Side-chain swaps in a nanobody against an XRE-family regulator

The target was a Xanthomonadaceae transcriptional regulator with an XRE-family helix-turn-helix domain.

Target sequence: MEDMAARIRIARLRAEMTQSQLAGRIGVTRSAVANWEISTRPKPNVANLVSIAIETNVSFEWLALGRGDIELKV

Starting nanobody, numbered sequentially along the chain: QVQLAETGGGLVQPGGARTLSCAASESNVEFYAFGWYRQAPGKPRELVAEIGLSGKTHYGDSLKGRFTISRDNAANTVNLQMNNLAPEDTALYYCNAFKYTRRDVYEYWGQGTQVTVSS

Modelled complex:
């Protein structure tokens, strides 16, 4: 079972983005994205987490909670 | 299930070079995204390099282009070439792999290999 940091990294990698590209798309620093992807560092607030889900085209429920499918259902 | 084994660590002089290898227990490394991380005493673990399923690479900010990650499908390894090593590069270096399906993400870590840079 993975944690939210791992799910954020996977979402970014599936979208084929660098940390800088994701940061630019959601309006945060690259360092913020890097920290979110480390299990022992602070996690994004809800607004940033929603933005990550949108920009990487993953389910918010999966990203936030680890529940359900990674991709949005059709 | 993959198991990861890092090799290539050890003592190296400042300015030196070293290649770390991460051997996967399965012959299908092309189905995983890989990363190298490092953790120095008293510091948080940080991303050093990553290589995705498409082969796209990304590196941590503090490396100044000194490190190169590559995948060798024939050898079933993911390698980290480190050049111009400095004392601040001293750390335990971990190999990490991700595999994902429609629902699930699987994460694997190696045991780590120590790189120590000293005069």
């Amino acid at each position: 079972m993975e944690d939210m940091a791992a799910r954020i990294r996977i979402a970014r990698l599936r979208a084929e983005m660098t940390q800088s590209q994701l940061a630019g798309r959601i309006g945060v620093t690259r360092s913020a994205v890097a920290n979110w992807e480390i299990s022992t560092r602070p996690k994004p607030n809800v607004a940033n987490l929603v933005s990550i889900a949108i920009e990487t085209n993953v389910s918010f429920e999966w990203l936030a909670l680890g529940r359900g499918d990674i991709e949005l259902k059709v | 299930q993959v198991q990861l084994a890092e090799t290539g660590g050890g003592l190296v002089q400042p300015g030196g070079a070293r290649t770390l290898s991460c051997a996967a227990s399965e012959s299908n490394v092309e189905f995983y995204a890989f990363g190298w991380y490092r953790q120095a005493p008293g510091k948080p673990r940080e991303l050093v390099a990553e290589i995705g399923l498409s082969g796209k690479t990304h590196y941590g900010d503090s490396l100044k282009g000194r490190f190169t990650i590559s995948r060798d499908n024939a050898a079933n390894t993911v390698n980290l070439q480190m050049n111009n090593l400095a004392p601040e590069d001293t750390a335990l270096y971990y190999c990490n792999a991700f595999k994902y399906t429609r629902r699930d993400v699987y994460e694997y870590w190696g045991q780590g290999t120590q790189v120590t840079v000293s005069s």

All structures and binding effects described here were computed rather than measured.

The first variant carried Glu107→Asp in CDR3 and ranked far better than the starting nanobody, which could not be placed reliably on the target. Asp107 formed a salt bridge with target Arg9, a helix residue. The swap preserved the negative charge, so the shorter side chain probably positioned that charge more favorably. This variant became the reference, the design on which further swaps were made and judged.

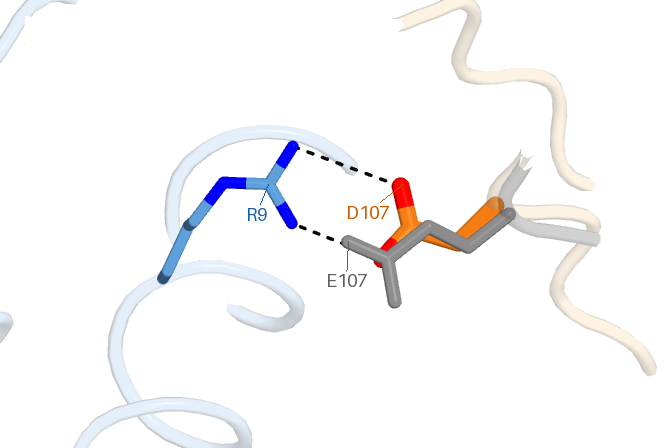
Glu107→Asp beside target Arg9, with the old side chain gray, the new one orange and the target blue. Only one of the repeated predictions is pictured each time, with dashes for its possible hydrogen bonds; some don't hold up in repeat predictions, and the text doesn't count them.

His58→Leu/Asn96→Glu/Tyr100→Trp/Arg102→Asn was far inferior by the score. In the reference, His58 of CDR2 lay against target Thr18 and Gln19. In CDR3, Asn96 hydrogen-bonded to target Arg9, Tyr100 hydrogen-bonded to target Glu16 and the Arg14 backbone, and Arg102 paired with target Glu71. The variant had no dependable binding geometry, and no single swap could be blamed.

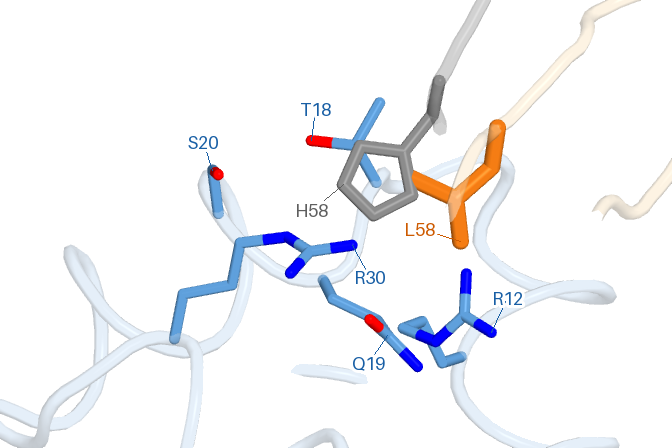
His58→Leu near target Thr18, Gln19 and Ser20.

With Asp104→Arg in CDR3, predicted affinity decreased sharply. Asp104 had made no lasting contact, so the contacts did not explain why the docking became uncertain. One possibility was that the charge reversal was unwelcome near an arginine-rich target surface.

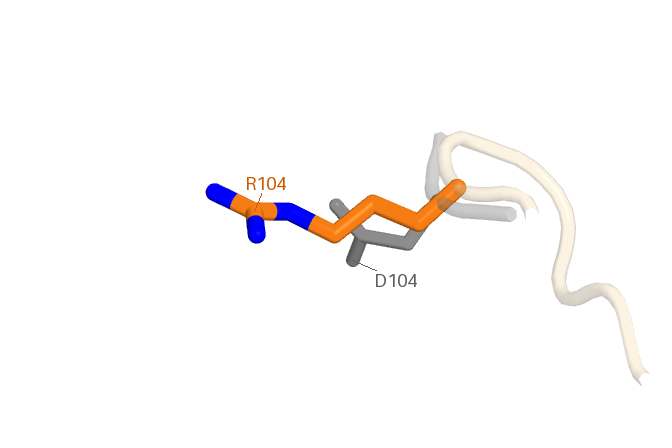
Asp104→Arg, with no target residue close enough to show.

Glu50→Pro/Asn96→Glu ranked far worse and gave no credible complex. Glu50 in CDR2 had formed a salt bridge with target Arg12. Proline could not supply that charge and may have distorted the backbone, while the second swap altered a partner of target Arg9.

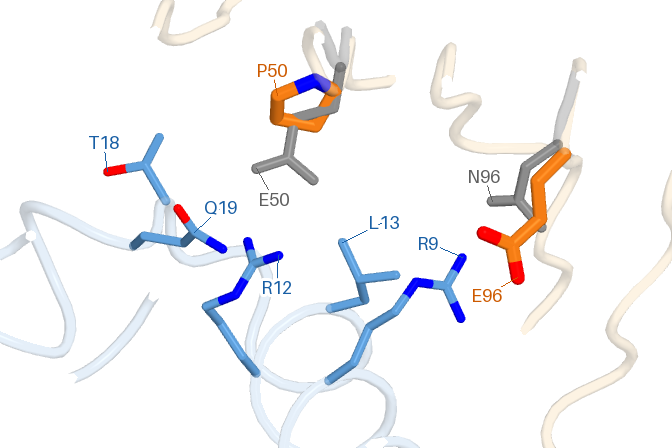
Glu50→Pro/Asn96→Glu with target Arg9, Arg12 and Leu13.

The His58→Tyr/Arg102→Val variant was expected to be a much weaker binder. Valine could not reproduce the salt bridge from Arg102 to target Glu71, and tyrosine put a larger ring where His58 had met target Thr18 and Gln19. Either might have contributed to the uncertain placement.

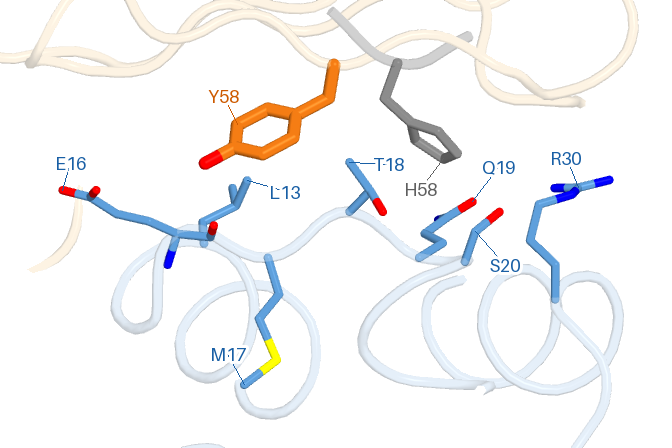
His58→Tyr beside the target stretch from Glu16 to Ser20.

Predicted affinity also decreased greatly for Glu50→Ile/Tyr59→Leu/Asn96→Asp/Tyr100→Phe, which found no settled orientation. Isoleucine removed the charge facing target Arg12, and phenylalanine lacked the hydrogen-bonding hydroxyl of Tyr100. Tyr59 had bonded to target Arg30 through its backbone, which leucine could in principle still do.

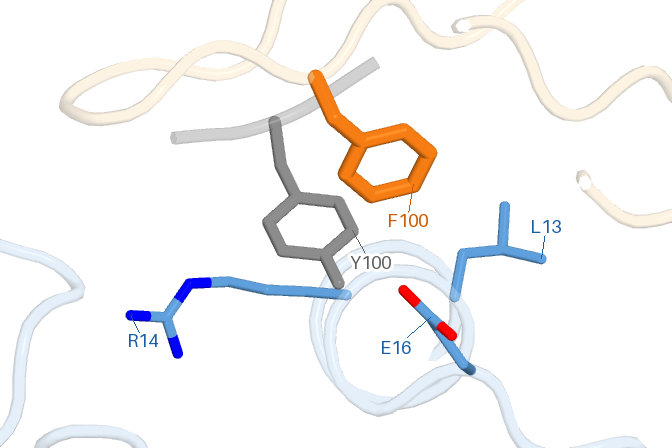
Tyr100→Phe near target Leu13, Arg14 and Glu16.

Glu50→Met/Phe98→Leu was far inferior by the score, with no trustworthy docking. The Phe98 ring in CDR3 had covered Ile10, Leu13 and Arg14 on the target helix. Leucine offered less surface there, and neutral methionine could not form the salt bridge to target Arg12.

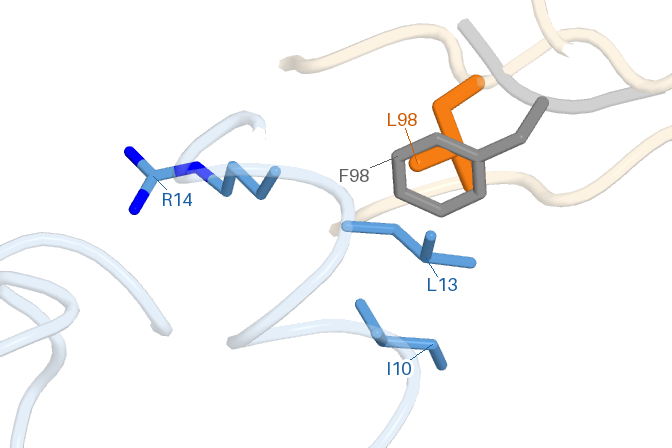
Phe98→Leu facing target Ile10, Leu13 and Arg14.

The CDR3 variant Tyr100→Asn/Arg102→Ile/Val105→Thr/Asp107→Pro ranked far worse. It removed the charged partners of target Arg9 and Glu71, took an aromatic ring away from target Arg14, and put a hydroxyl where Val105 had touched target Ile10. Together these changes plausibly explained why no clear complex emerged.

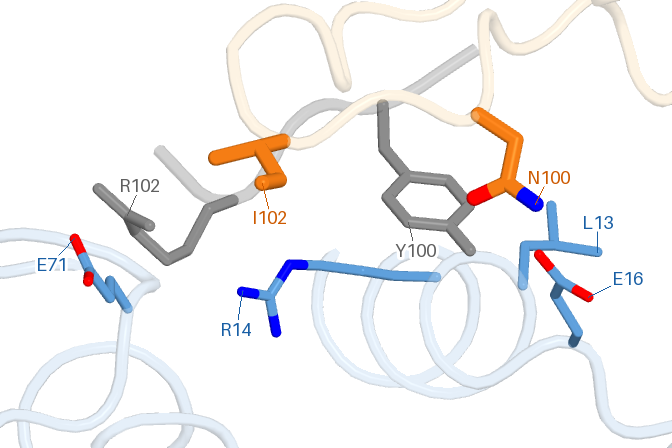
Tyr100→Asn/Arg102→Ile with target Arg14, Glu16 and Glu71.

Tyr59→Phe/Asn96→Val/Phe98→Arg/Tyr100→Leu was expected to bind much more weakly, and its position was unresolved. Valine and leucine could not make the side-chain hydrogen bonds of Asn96 and Tyr100. Arg98 probably also suited its site poorly, bringing positive charge toward target Arg14 and the nonpolar Ile10 and Leu13.

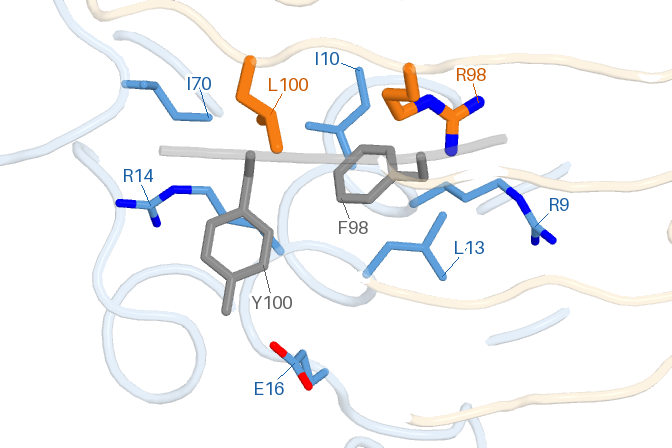
Phe98→Arg/Tyr100→Leu near target Ile10, Leu13 and Arg14.

His58→Asn/Phe98→Leu/Arg102→Gly/Arg103→Gly ranked worse. The nanobody still docked, in a shifted position. Asn58 touched target Thr18 but not Gln19, Leu98 met target Arg9 and Ile10, and Gly102 gave up the links to target Arg14 and Glu71. New contacts, including a salt bridge from Glu50 to target Arg9, apparently did not compensate. That Leu98 allowed docking here hinted that Glu50→Met had been the costlier half of the earlier pair.

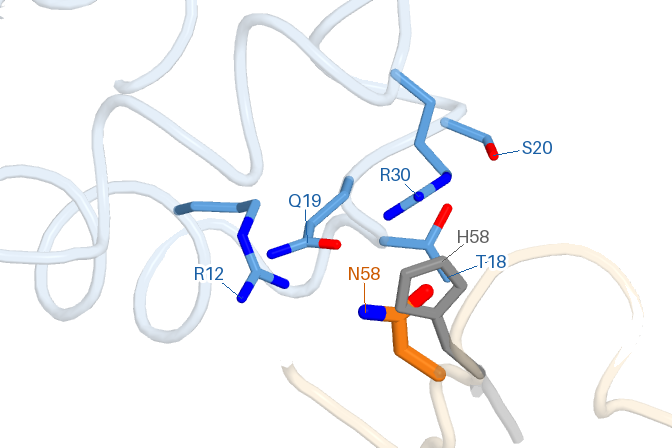
His58→Asn near target Thr18 and Gln19.

With His58→Tyr/Tyr59→Phe/Phe98→Ile/Arg102→Gln, predicted affinity decreased. The nanobody shifted, with Tyr58 spreading over target Leu13, Glu16, Met17 and Thr18, and Ile98 meeting target Ala6 and Ile10. Phe59 lost the backbone bond to target Arg30, and Gln102 made a backbone bond to target Ile70 but no salt bridge. The broader packing at position 58 seemed insufficient to offset the losses.

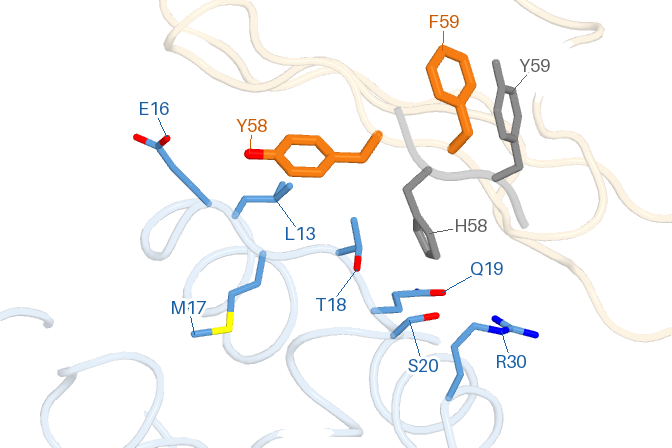
His58→Tyr/Tyr59→Phe with target Leu13, Thr18 and Arg30.

Val29→Ile/His58→Tyr/Phe98→Leu/Tyr100→Gly was inferior by the score and docked differently. Position 29 in CDR1 had no regular partner before or after. Tyr58 again covered target Leu13 and the nearby loop, and Leu98 met target Arg9 and Ile10, but Gly100 only grazed that isoleucine. Removing both rings at 98 and 100 probably left too little packing against the target helix.

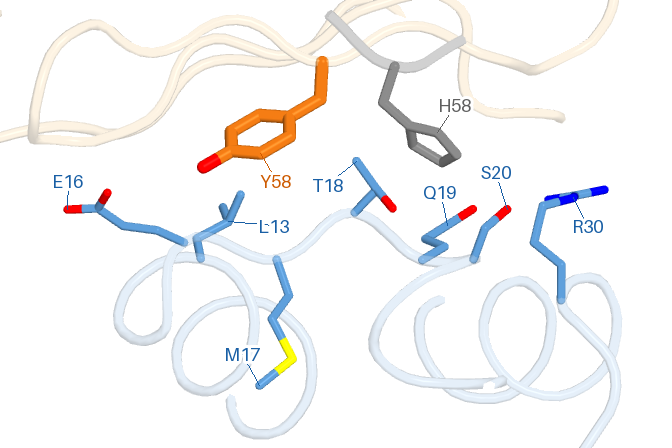
His58→Tyr near target Leu13, Glu16, Met17 and Thr18.

The single swap Val105→Ile ranked far worse. Val105 had rested on target Ile10, and with one added carbon the nanobody could no longer be placed reliably. Crowding was conceivable, but the contacts did not account for so large an effect.

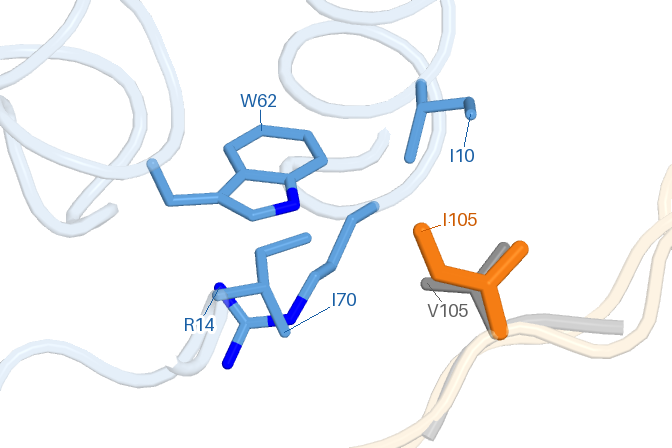
Val105→Ile among target Ile10, Arg14, Trp62 and Ile70.

Tyr100→Lys/Thr101→Glu/Arg102→Lys/Arg103→His was expected to be a far weaker binder and had no well-defined complex. Thr101 and Arg103 had only brushed the target, so the other swaps were likelier causes. Lys100, in particular, put a positive charge where a ring had lain against target Arg14.

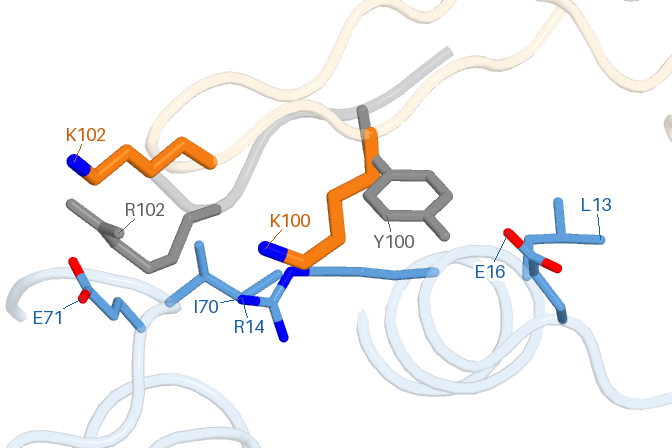
Tyr100→Lys/Arg102→Lys near target Arg14, Glu16 and Glu71.

With Gly52→Phe/Val105→Ile, predicted affinity increased. Gly52 in CDR2 had made no lasting contact, whereas Phe52 lay across target Leu13, Glu16, Met17 and Thr18. Ile105 stayed on target Ile10. Lys56 gained contacts with target Gln21 and the Glu16 backbone, and Tyr100 now reached target Ile70 and Glu71, although Tyr37, Tyr59 and Asp61 of the nanobody lost hydrogen bonds. Since Val105→Ile alone had been harmful, the gain pointed to Phe52, probably through filling unused space. This variant, with both swaps, became the reference.

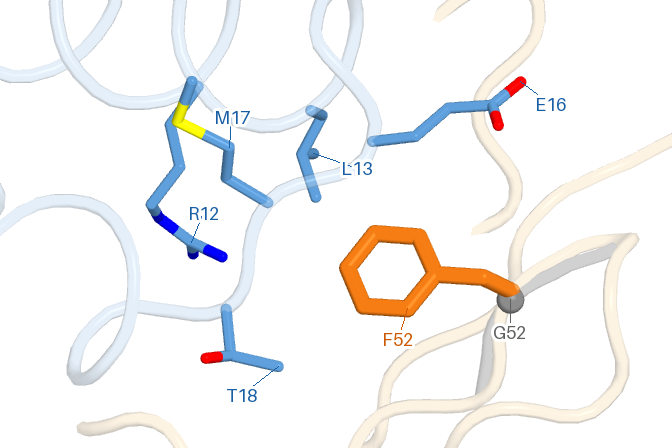
Gly52→Phe beside target Leu13, Glu16, Met17 and Thr18.

Glu50→Gln/Thr57→Tyr/Asn96→Phe/Tyr100→Asp was far inferior to the new reference by the score. Thr57 had no consistent contact, but the other swaps removed the charge paired with target Arg12, a hydrogen-bonding partner of target Arg9 and the ring on target Arg14. Target Glu71 may also have repelled Asp100. No convincing docking remained.

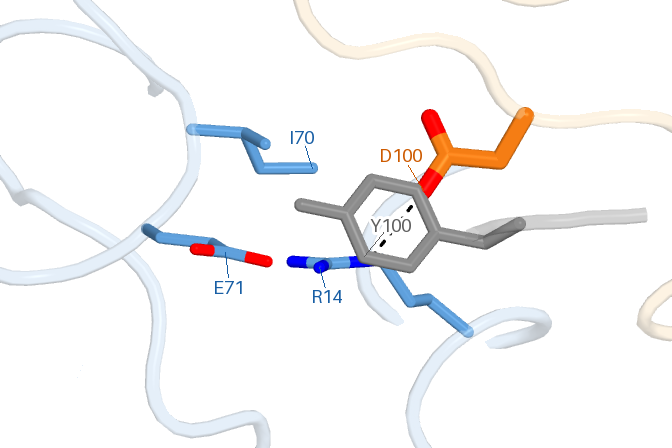
Tyr100→Asp with target Arg14, Ile70 and Glu71.

Asn96→Pro/Phe98→Arg ranked far worse, again without a dependable placement. Proline could not keep the side-chain hydrogen bond to target Arg9, and arginine was probably a poor substitute for a ring lying on target Ile10, Leu13 and Arg14.

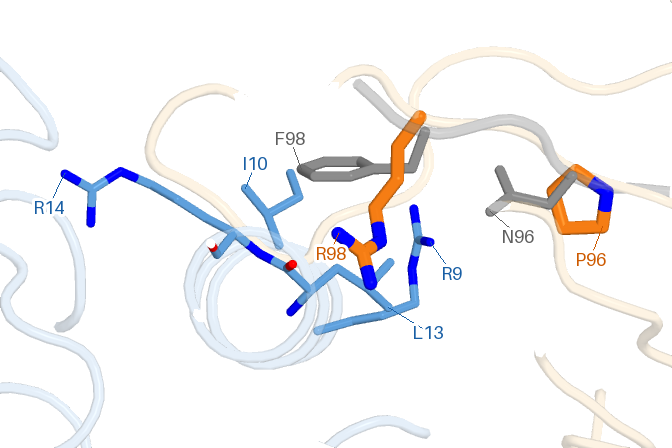
Asn96→Pro/Phe98→Arg facing target Arg9, Ile10, Leu13 and Arg14.

The Glu30→Arg/His58→Asn/Phe98→Ala/Tyr100→Trp variant was expected to be a stronger binder. Trp100 left the tyrosine's contacts with target Ile70 and Glu71 and covered target Ile10, Leu13 and Arg14, the patch formerly held by Phe98, while Ala98 touched only Ile10. The small alanine may have made room for the large indole, though no swap was isolated. Asn58 kept contact with target Thr18 but not Gln19 or Ser20, and the nanobody's position 30 still had no steady partner. Leu53 and Ser54 gained hydrogen bonds to target Glu16, while the nanobody's Tyr37, Pro44 and Phe52 lost some packing. This variant became the reference.

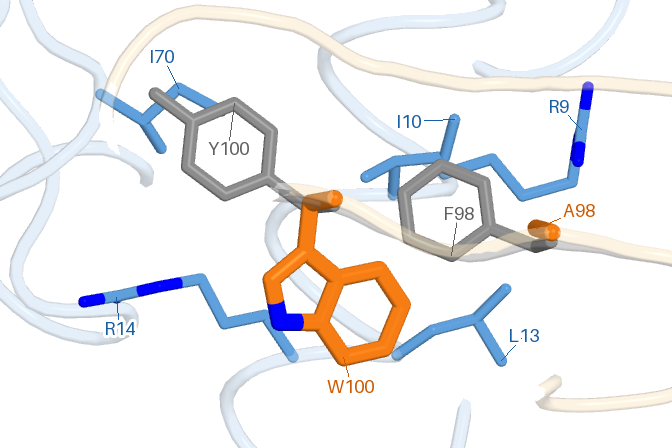
Phe98→Ala/Tyr100→Trp near target Ile10, Leu13 and Arg14.

That reference was the best design overall. It carried Glu30→Arg/Gly52→Phe/His58→Asn/Phe98→Ala/Tyr100→Trp/Val105→Ile/Glu107→Asp, ranked far better than the start and had a confidently modelled interface.

Final sequence: QVQLAETGGGLVQPGGARTLSCAASESNVRFYAFGWYRQAPGKPRELVAEIFLSGKTNYGDSLKGRFTISRDNAANTVNLQMNNLAPEDTALYYCNAAKWTRRDIYDYWGQGTQVTVSS

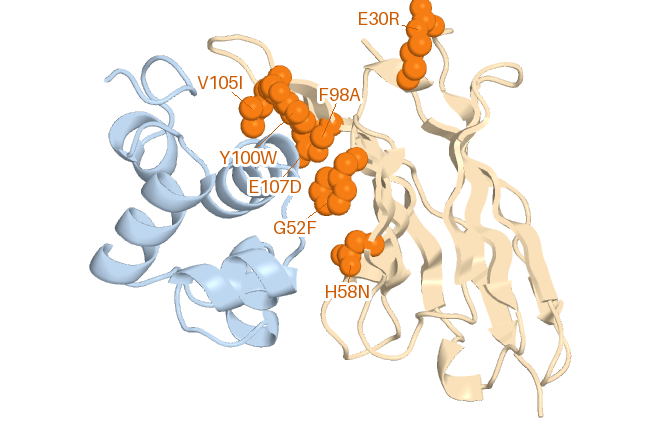
The final complex, with the target pale blue, the nanobody pale orange and the side chains that differ from the start as orange spheres.

The predictions favored a binder that met the target helix's arginines with acidic or polar side chains: a short aspartate at 107 and asparagine at 96 for Arg9, and glutamate at 50 for Arg12. They also favored aromatic cover for target Ile10, Leu13 and Arg14, supplied by Phe98 or by Trp100 beside a small Ala98. Another ring at 52 spanned target Leu13 and the adjoining loop, where binder residues 53, 54 and 56 hydrogen-bonded to target Glu16. Elsewhere in the final model, Ile105 lay against target Ile10 and Trp62, Arg102 and Arg103 paired with target Asp69, and framework Asp61 paired with target Arg30.

The predictions disfavored Asp104→Arg, and Val105→Ile without Phe52. Every variant that replaced Glu50, Asn96 or Arg102, put arginine at 98, or left position 100 without an aromatic ring also ranked worse, although those swaps always came with others and their separate costs remained uncertain.